Target, a DUF35 domain-containing protein from Pseudomonadota: MSSVQTEIPLDPNSRPHWEAATRGVLLVQRCTDCGTHRFPAAWQCAHCHGRNAEWVALSGLGRIESFCTFHKAYWPSVRDQLPYTVVQVMLDEGVRYMSSMAGNPGPQMQIGLRVRAWFDPVSPTLTLIRFAPADAPAPRS

Starting design, a 70-residue minibinder: DEEDFRKQATLAGKVILAAGPEYVDDVLARVPGIDPDSPRVRRIVRRALRRYGSEFGVSREELERYLARL

Predicted complex (target, then binder):
């Protein structure tokens, strides 16, 4: 489950992540056996195969690892937000997060761009975690 | 850069999983830094489909429809 897939049912095992997002907190699992962070929630650690995890708050800071901008709606939820830029962010804590840029990122969009999480309340019960350049003002809808 | 190329091709696979199997060619044509006709690109995309399919709720059976387009 990722922020670009708001029309796909959210993974119930990741409910703490989505609840925390409504409070402006990026919450992910951390394996208590090896320390690896992960999202979405998983029954077992992919690194060490341990089954014990805790939920921890992350800084929301990271860098763009890959991106692509789309001018066509491949799913209905993005129709009113074209063009939109899908991103894979490497968060500072070492977990990859797939989402989108909040608004138009402008000409500074590139691999390695420093970004911060922006919490986008798309409905009364759902907040998406998008990204903006780390030094940019808060985007407006 | 070889790492950027692999990351872009992997992202293409993840976007395909999100969009659906009918959009394979559309997505491949629009991700910068990859040649959609390259066998190497298609191999990386297939690997991404297999690795990440379950995260997008794509069953092993449904995955075959994605793979058939590659």
């Amino acid at each position: 489950m990722s922020s670009v897939q708001t029309e796909i049912p959210l993974d119930p095992n990741s409910r703490p992540h989505w609840e925390a997002a409504t409070r402006g907190v990026l919450l992910v699992q951390r394996c208590t056996d090896c320390g690896t962070h992960r999202f979405p929630a998983a029954w077992q650690c992919a690194h060490c195969h341990g089954r014990n995890a805790e939920w921890v708050a992350l800084s929301g800071l990271g860098r763009i690892e890959s991106f692509c901008t789309f001018h066509k709606a491949y799913w209905p939820s993005v129709r009113d937000q074209l063009p939109y830029t899908v991103v894979q962010v490497m968060l500072d804590e070492g977990v990859r997060y797939m989402s989108s840029m909040a608004g138009n990122p402008g000409p500074q969009m590139q691999i390695g761009l420093r970004v911060r999480a922006w919490f986008d309340p798309v409905s009364p019960t759902l907040t998406l975690i998008r990204f903006a350049p780390a030094d940019a003002p808060a985007p407006r809808s | 850069d070889e790492e950027d190329f692999r990351k872009q091709a992997t992202l293409a696979g993840k976007v395909i999983l999100a969009a659906g199997p009918e959009y394979v060619d559309d997505v491949l044509a629009r991700v910068p830094g990859i040649d959609p006709d390259s066998p190497r690109v298609r191999r990386i995309v297939r690997r991404a489909l297999r690795r990440y399919g379950s995260e997008f709720g794509v069953s092993r059976e449904e995955l075959e429809r994605y793979l058939a387009r590659l």

The site spans target strand residues E65 to F70 and M98, plus a loop carrying K72, Y74 and W75. The binder lays helix 1 across it, with helix 2 near the loop and helix 3 reaching target P40 and M98. Every structure here, and every gain, loss or tie, is a computed estimate rather than a measurement. Each round changes the parent, meaning the best design so far.

## Round 1

The predicted interface for K7R/K14M/A19F/Y23A is likely far worse than the parent's. In the parent, K7 forms a salt bridge with target E65, K14 lies against target M98, A19 touches target Y74 and W75, and Y23 also leans on Y74. The variant has no reliable docked position. Adding bulk at 19 while removing a ring at 23 could spoil the fit to the loop, but this round cannot separate the changes.

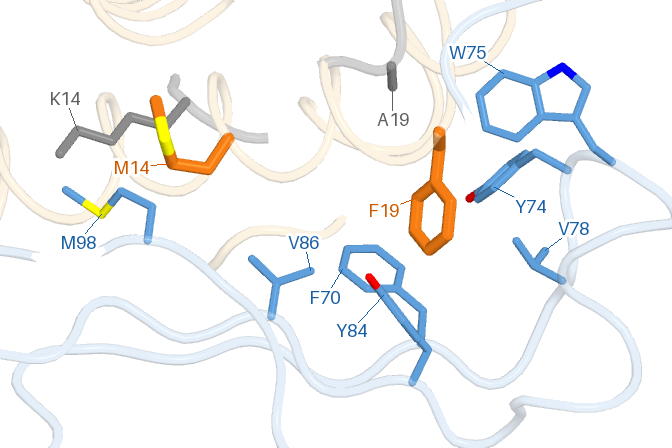
A19F and K14M near target Y74, W75 and M98, with old side chains gray, new ones orange and target residues blue. In every panel, a dashed line is a polar contact in that particular model; the text follows the consensus of the predictions, so the two can differ.

## Round 2

L11V is predicted to underperform the parent by a wide margin. L11, on helix 1, rests against target S66 and F67, and with valine the model cannot settle on a binding mode. Valine is still hydrophobic, but it is shorter, branches next to the backbone and suits helices less well. Greasiness alone seems insufficient here.

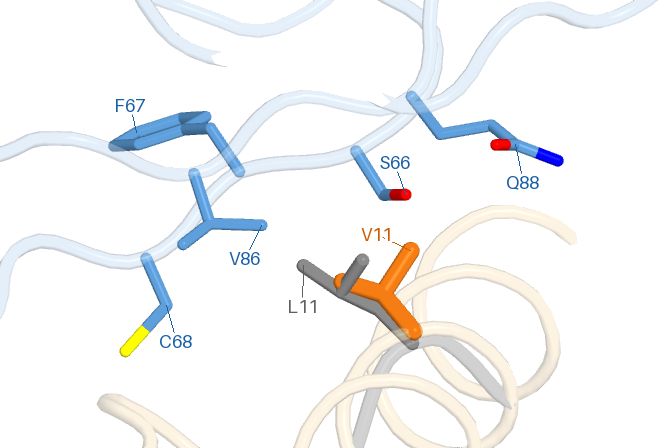
L11V laid onto the parent's pose, beside target S66, F67 and V86.

## Round 3

K14S/A19Q/Y23V/R30K comes out as a much worse predicted binder than the parent, with no dependable placement. The original residues cover target M98 (K14), Y74 and W75 (A19), Y74 again (Y23) and F70 (R30, on helix 2). Serine and valine offer less surface, and glutamine puts a polar group beside aromatic rings. Any of these could contribute.

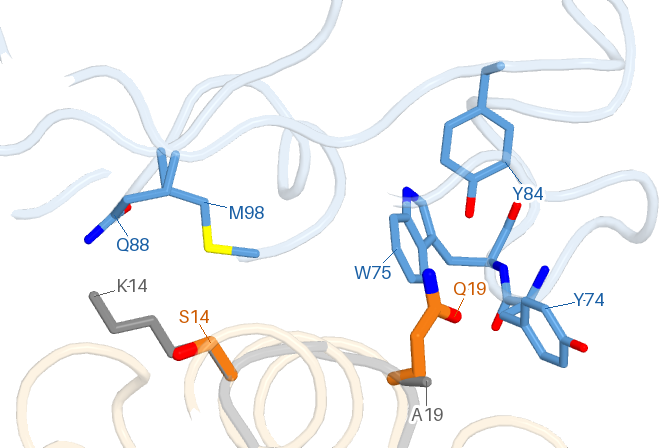
A19Q and K14S laid onto the parent's pose, near target Y74, W75 and M98.

## Round 4

With L11E/A18E/R30T/E55K, the binder's modelled hold is far weaker. In the parent, L11 meets target F67, A18 meets W75, R30 meets F70 and E55 meets P40. The variant's position is too uncertain to read contacts from. Two new carboxylates facing aromatic residues are plausible culprits, since burying a charge without a partner is costly.

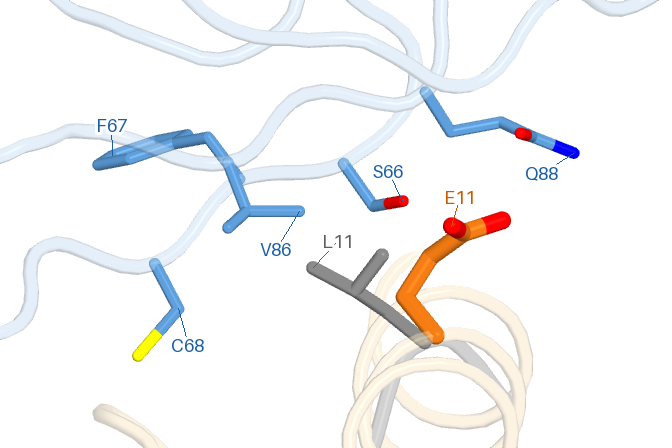
L11E laid onto the parent's pose, beside target S66, F67 and V86.

## Round 5

The computed interface for Q8L/A18I/V27M/F56Y is likely much poorer than the parent's, and no convincing complex emerges. Leucine cannot replace the hydrogen bond from binder Q8 to the target F67 backbone. The other changes enlarge A18 against target W75, lengthen V27 where it grazes target F70, and add a hydroxyl to F56 by target M98. Their individual effects are unknown.

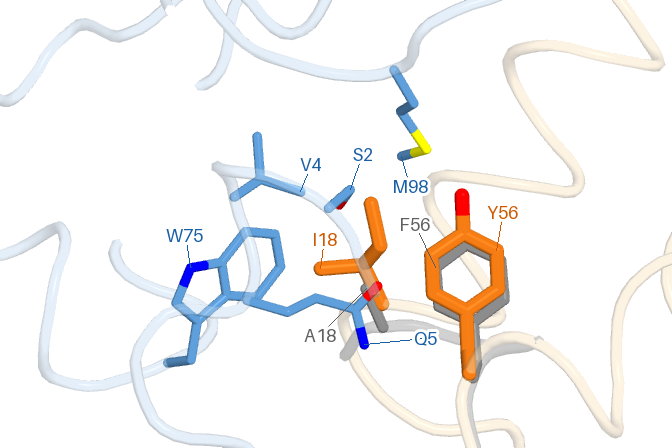
A18I and F56Y laid onto the parent's pose, near target Q5, W75 and M98.

## Round 6

A18F roughly parallels the parent in predicted binding. The ring keeps alanine's contact with target W75 and also reaches target Q5. Binder Y23 gains W75 and binder R30 hydrogen-bonds to target Y74, but binder A19 loses Y74 and the salt bridge from binder D26 to target K72 goes. Position 18 seems to have room, though here gains and losses may cancel. The parent stays.

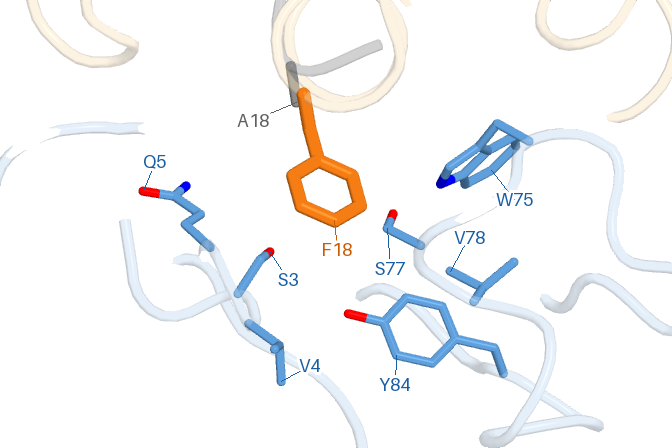
A18F beside target Q5 and W75.

## Round 7

F56Q is predicted to be a worse binder than the parent. On helix 3, F56 lies against target M98, whereas glutamine touches target M1 instead. Neighboring E55 also loses target P40, and a new hydrogen bond from binder R30 to target Y74 does not compensate. An aromatic ring pairs well with methionine, and that pairing may help seat this helix.

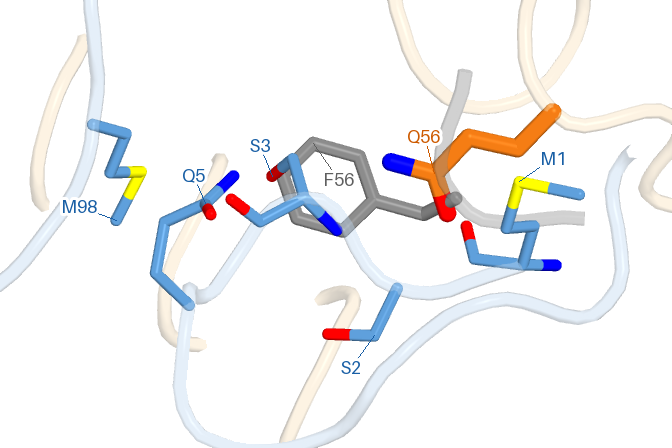
F56Q with target M1, Q5 and M98.

## Round 8

With Y23A, the predicted hold on the target is far weaker, and the binder has no clear position. Y23 sits in the loop after helix 1 and presses against target Y74, which a methyl group can hardly cover in the same way. This change alone could account for round 1, though that does not clear the other three.

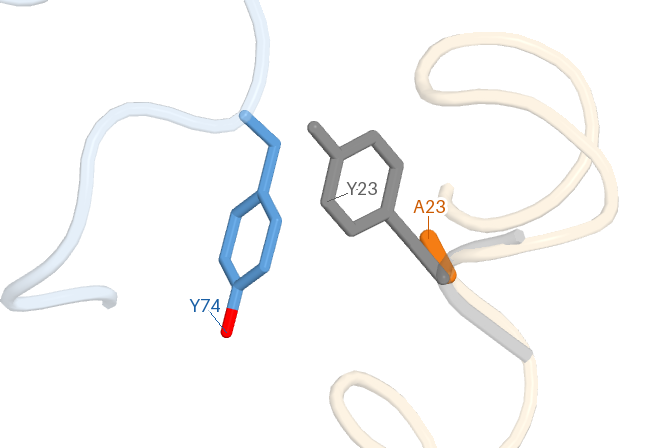
Y23A laid onto the parent's pose, beside target Y74.

## Round 9

The modelled interface for L11Y/A18G/D26E/E55Q is likely far worse than the parent's, with no trustworthy pose. Tyrosine may crowd the spot L11 fills by target S66 and F67, while glycine removes the methyl touching target W75 and can loosen a helix. D26E lengthens the salt-bridge partner of target K72, and E55Q removes a charge by target P40. The blame cannot be divided.

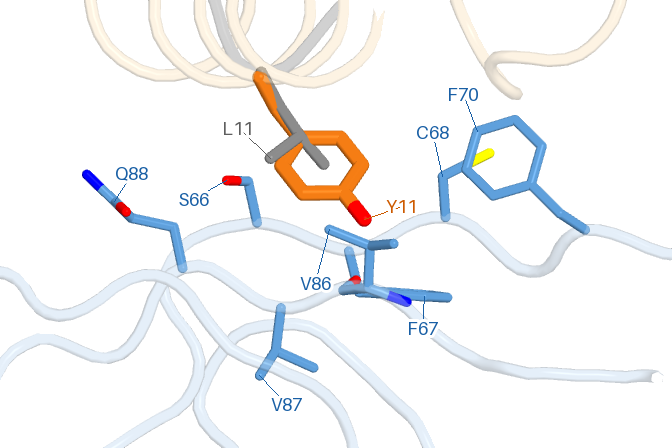
L11Y laid onto the parent's pose, among target S66, F67, F70 and V86.

## Round 10

E3R is predicted to outperform the parent and is carried forward. Neither side chain, near the start of helix 1, touches the target consistently. Elsewhere, binder V31 gains target F70, binder F56 gains target I8, and binder R30 now lies near the like charge of target K72. The benefit is presumably indirect, and the contacts do not reveal its cause.

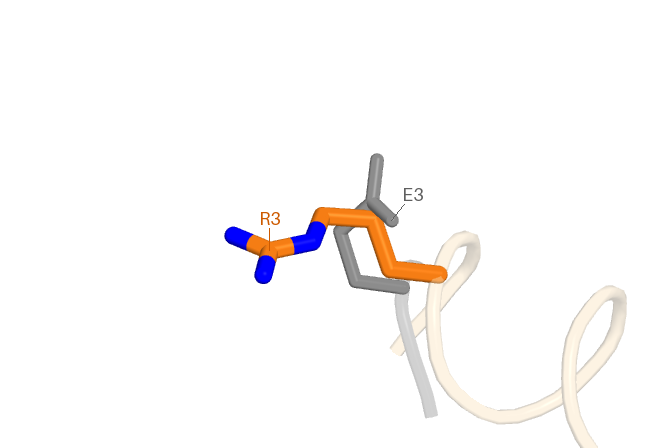
E3R, with no target residue close enough to be drawn.

## Round 11

F56L comes out as a far worse predicted binder than the parent. F56 covers target I8 and M98, while leucine makes no lasting contact, and binder E55 again loses target P40. Taken with F56Q, this suggests that the position needs the reach and flat face of the ring, which even another hydrophobic residue fails to supply.

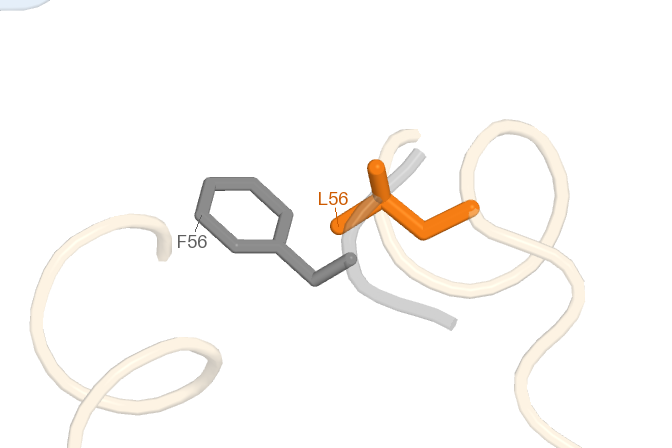
F56L with the old binder laid onto the new pose and no target residue close enough to be drawn.

## Round 12

With R30E, the computed hold is stronger, so this becomes the parent. Arginine sits near target K72, positive against positive. Glutamate lies against target F70 and hydrogen-bonds to target Y74 and the H71 backbone. Binder Y23 gains K72, and binder D26 now bonds to Y74 through backbone instead of side chain. Replacing a repulsion with a hydrogen-bond acceptor probably explains the gain.

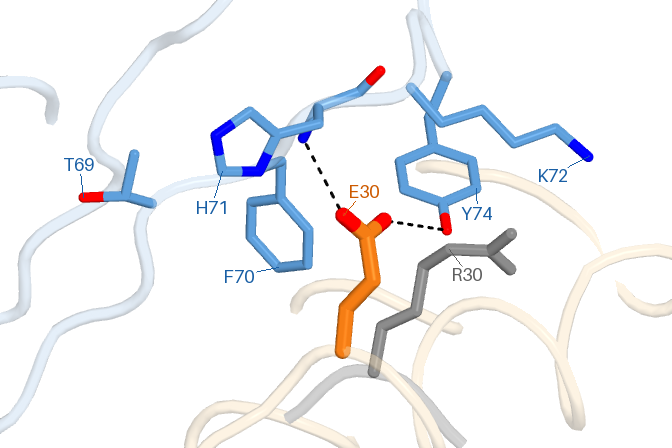
R30E among target F70, H71, K72 and Y74.

## Round 13

The predicted interface for K7N is likely better than the parent's, and the change is kept. Asparagine still touches target E65 but gives up lysine's salt bridge to it. The contacts do not explain the improvement, though they suggest that this ion pair is dispensable.

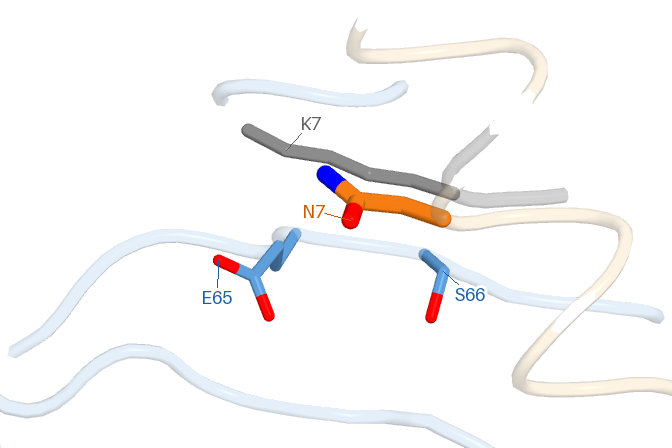
K7N beside target E65 and S66.

## Round 14

K14I/A19V/E30Y/V31L falls far below the parent in predicted binding and cannot be docked with confidence. Tyrosine removes the carboxylate that bonds to target H71 and Y74, an obvious suspect. However, branched side chains also arrive at 14 and 19, facing target M98 and Y74, and leucine adds bulk at 31 by target C68 and F70.

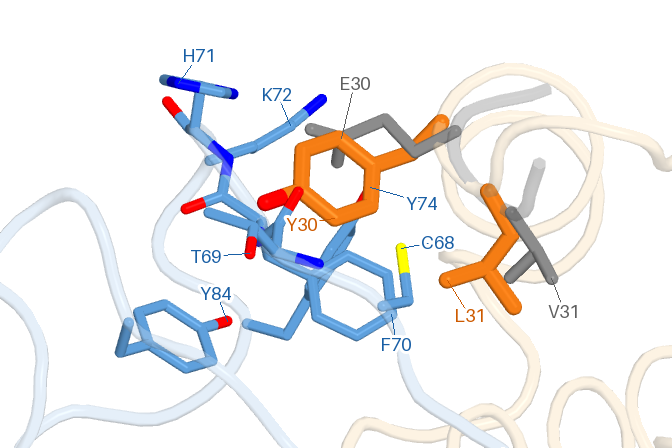
E30Y and V31L laid onto the parent's pose, near target C68, F70, H71 and Y74.

## Round 15

Y23E/V27D/E30V/P32E is expected to be a much worse binder than the parent, and its placement is unresolved. Acids replace Y23 against target K72 and Y74, V27 against target F70 and Y74, and P32 against target C68. Meanwhile, valine cannot make E30's hydrogen bonds. Negative charge appears useful only at particular spots here, although no change is isolated.

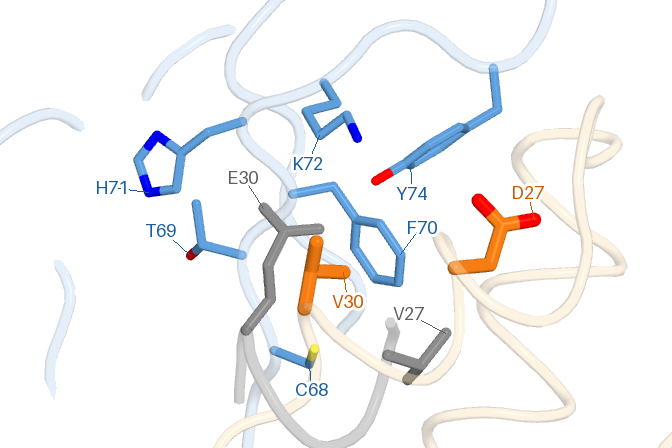
E30V and V27D near target F70, H71, K72 and Y74.

## Round 16

With A9L/A18L/Y23H/E64A, the modelled hold is stronger, and all four changes are carried forward. Where A18 touches only target W75, leucine reaches I8, W75 and M98, with a backbone hydrogen bond to W75. H23 keeps a ring on target Y74 but loses K72. Positions 9 and 64 make no regular target contact before or after.

Binder L11 gains target V86 and V87, and binder N7 forms a backbone hydrogen bond with target S66. Binder Q8, V31 and P32 lose their contacts with target F67, F70 and C68 respectively. A18L is a tempting explanation, but it is never tested alone.

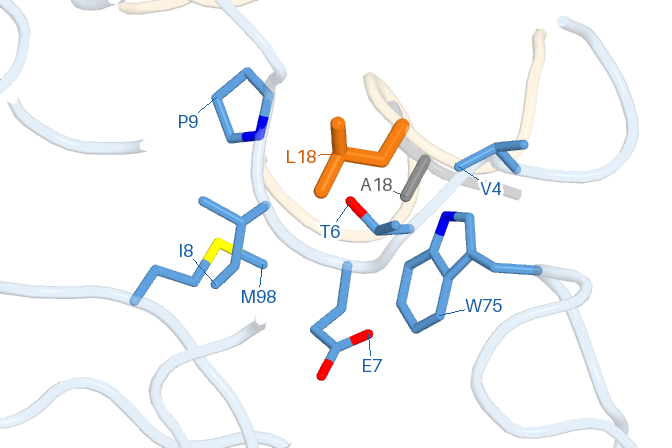
A18L among target I8, W75 and M98.

## Round 17

The computed interface for R3L/L11K/V15A/D26N is likely far worse than the parent's, with no credible pose. Lysine brings charge to L11's largely nonpolar niche among target F67, V86, V87 and M98. Alanine shortens V15, which touches target F70, W75 and V86, and asparagine cannot keep D26's salt bridge to target K72. R3 has no direct contact to lose. Several losses may add up.

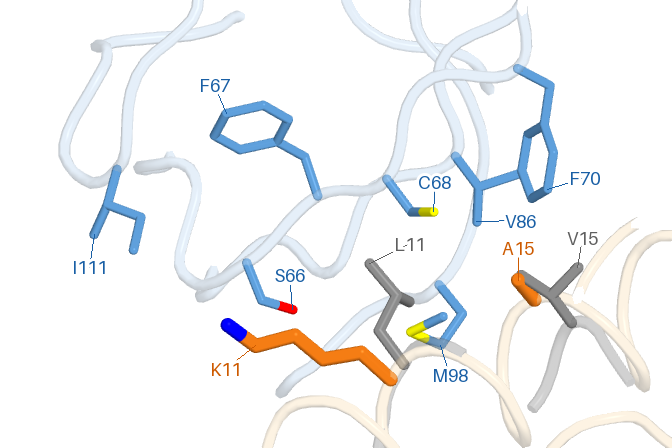
L11K and V15A near target F67, F70, V86 and M98.

## Round 18

D4E about matches the parent in predicted binding. Both acids rest against target I111 from the start of helix 1, so the extra methylene seems to matter little. The parent stays.

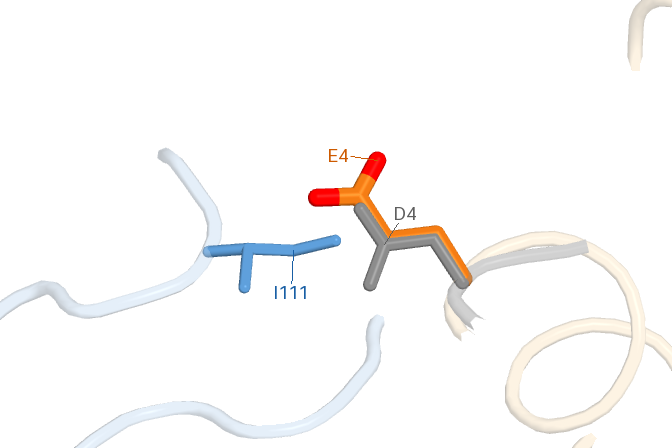
D4E beside target I111.

## What this target wants

The best design is the round 16 variant, carrying E3R/K7N/A9L/A18L/Y23H/R30E/E64A. It has a confidently modelled interface and is predicted to bind far better than the start.

Final sequence: DERDFRNQLTLAGKVILLAGPEHVDDVLAEVPGIDPDSPRVRRIVRRALRRYGSEFGVSREELARYLARL

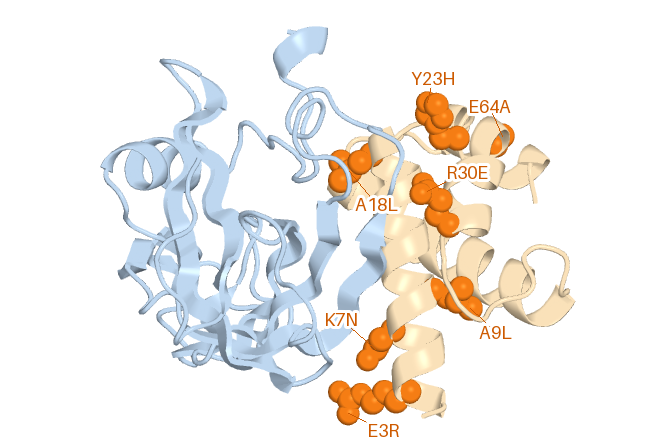
The final complex, with the target pale blue, the binder pale orange and side chains that differ from the start as orange spheres.

The predictions favor a nonpolar helix face, with binder L11, V15 and L18 covering target F67, F70, W75, V86 and M98. Leucine is the choice at 11, where even valine costs heavily, while 18 accepts larger residues than alanine. Binder 56 favors phenylalanine against target M98.

At the target's K72 and Y74 loop, the models favor a ring at binder 23, either tyrosine or histidine, and a nonpolar V27 flanked by the acids D26 and E30. Arginine at 3 and asparagine at 7 help for unclear reasons, and either acid serves at 4.

The predictions argue against shrinking 11, 23 or 56 and against arginine at 30 beside target K72. On the weaker evidence of combined changes, they also discourage charges at 11, 18 and 27.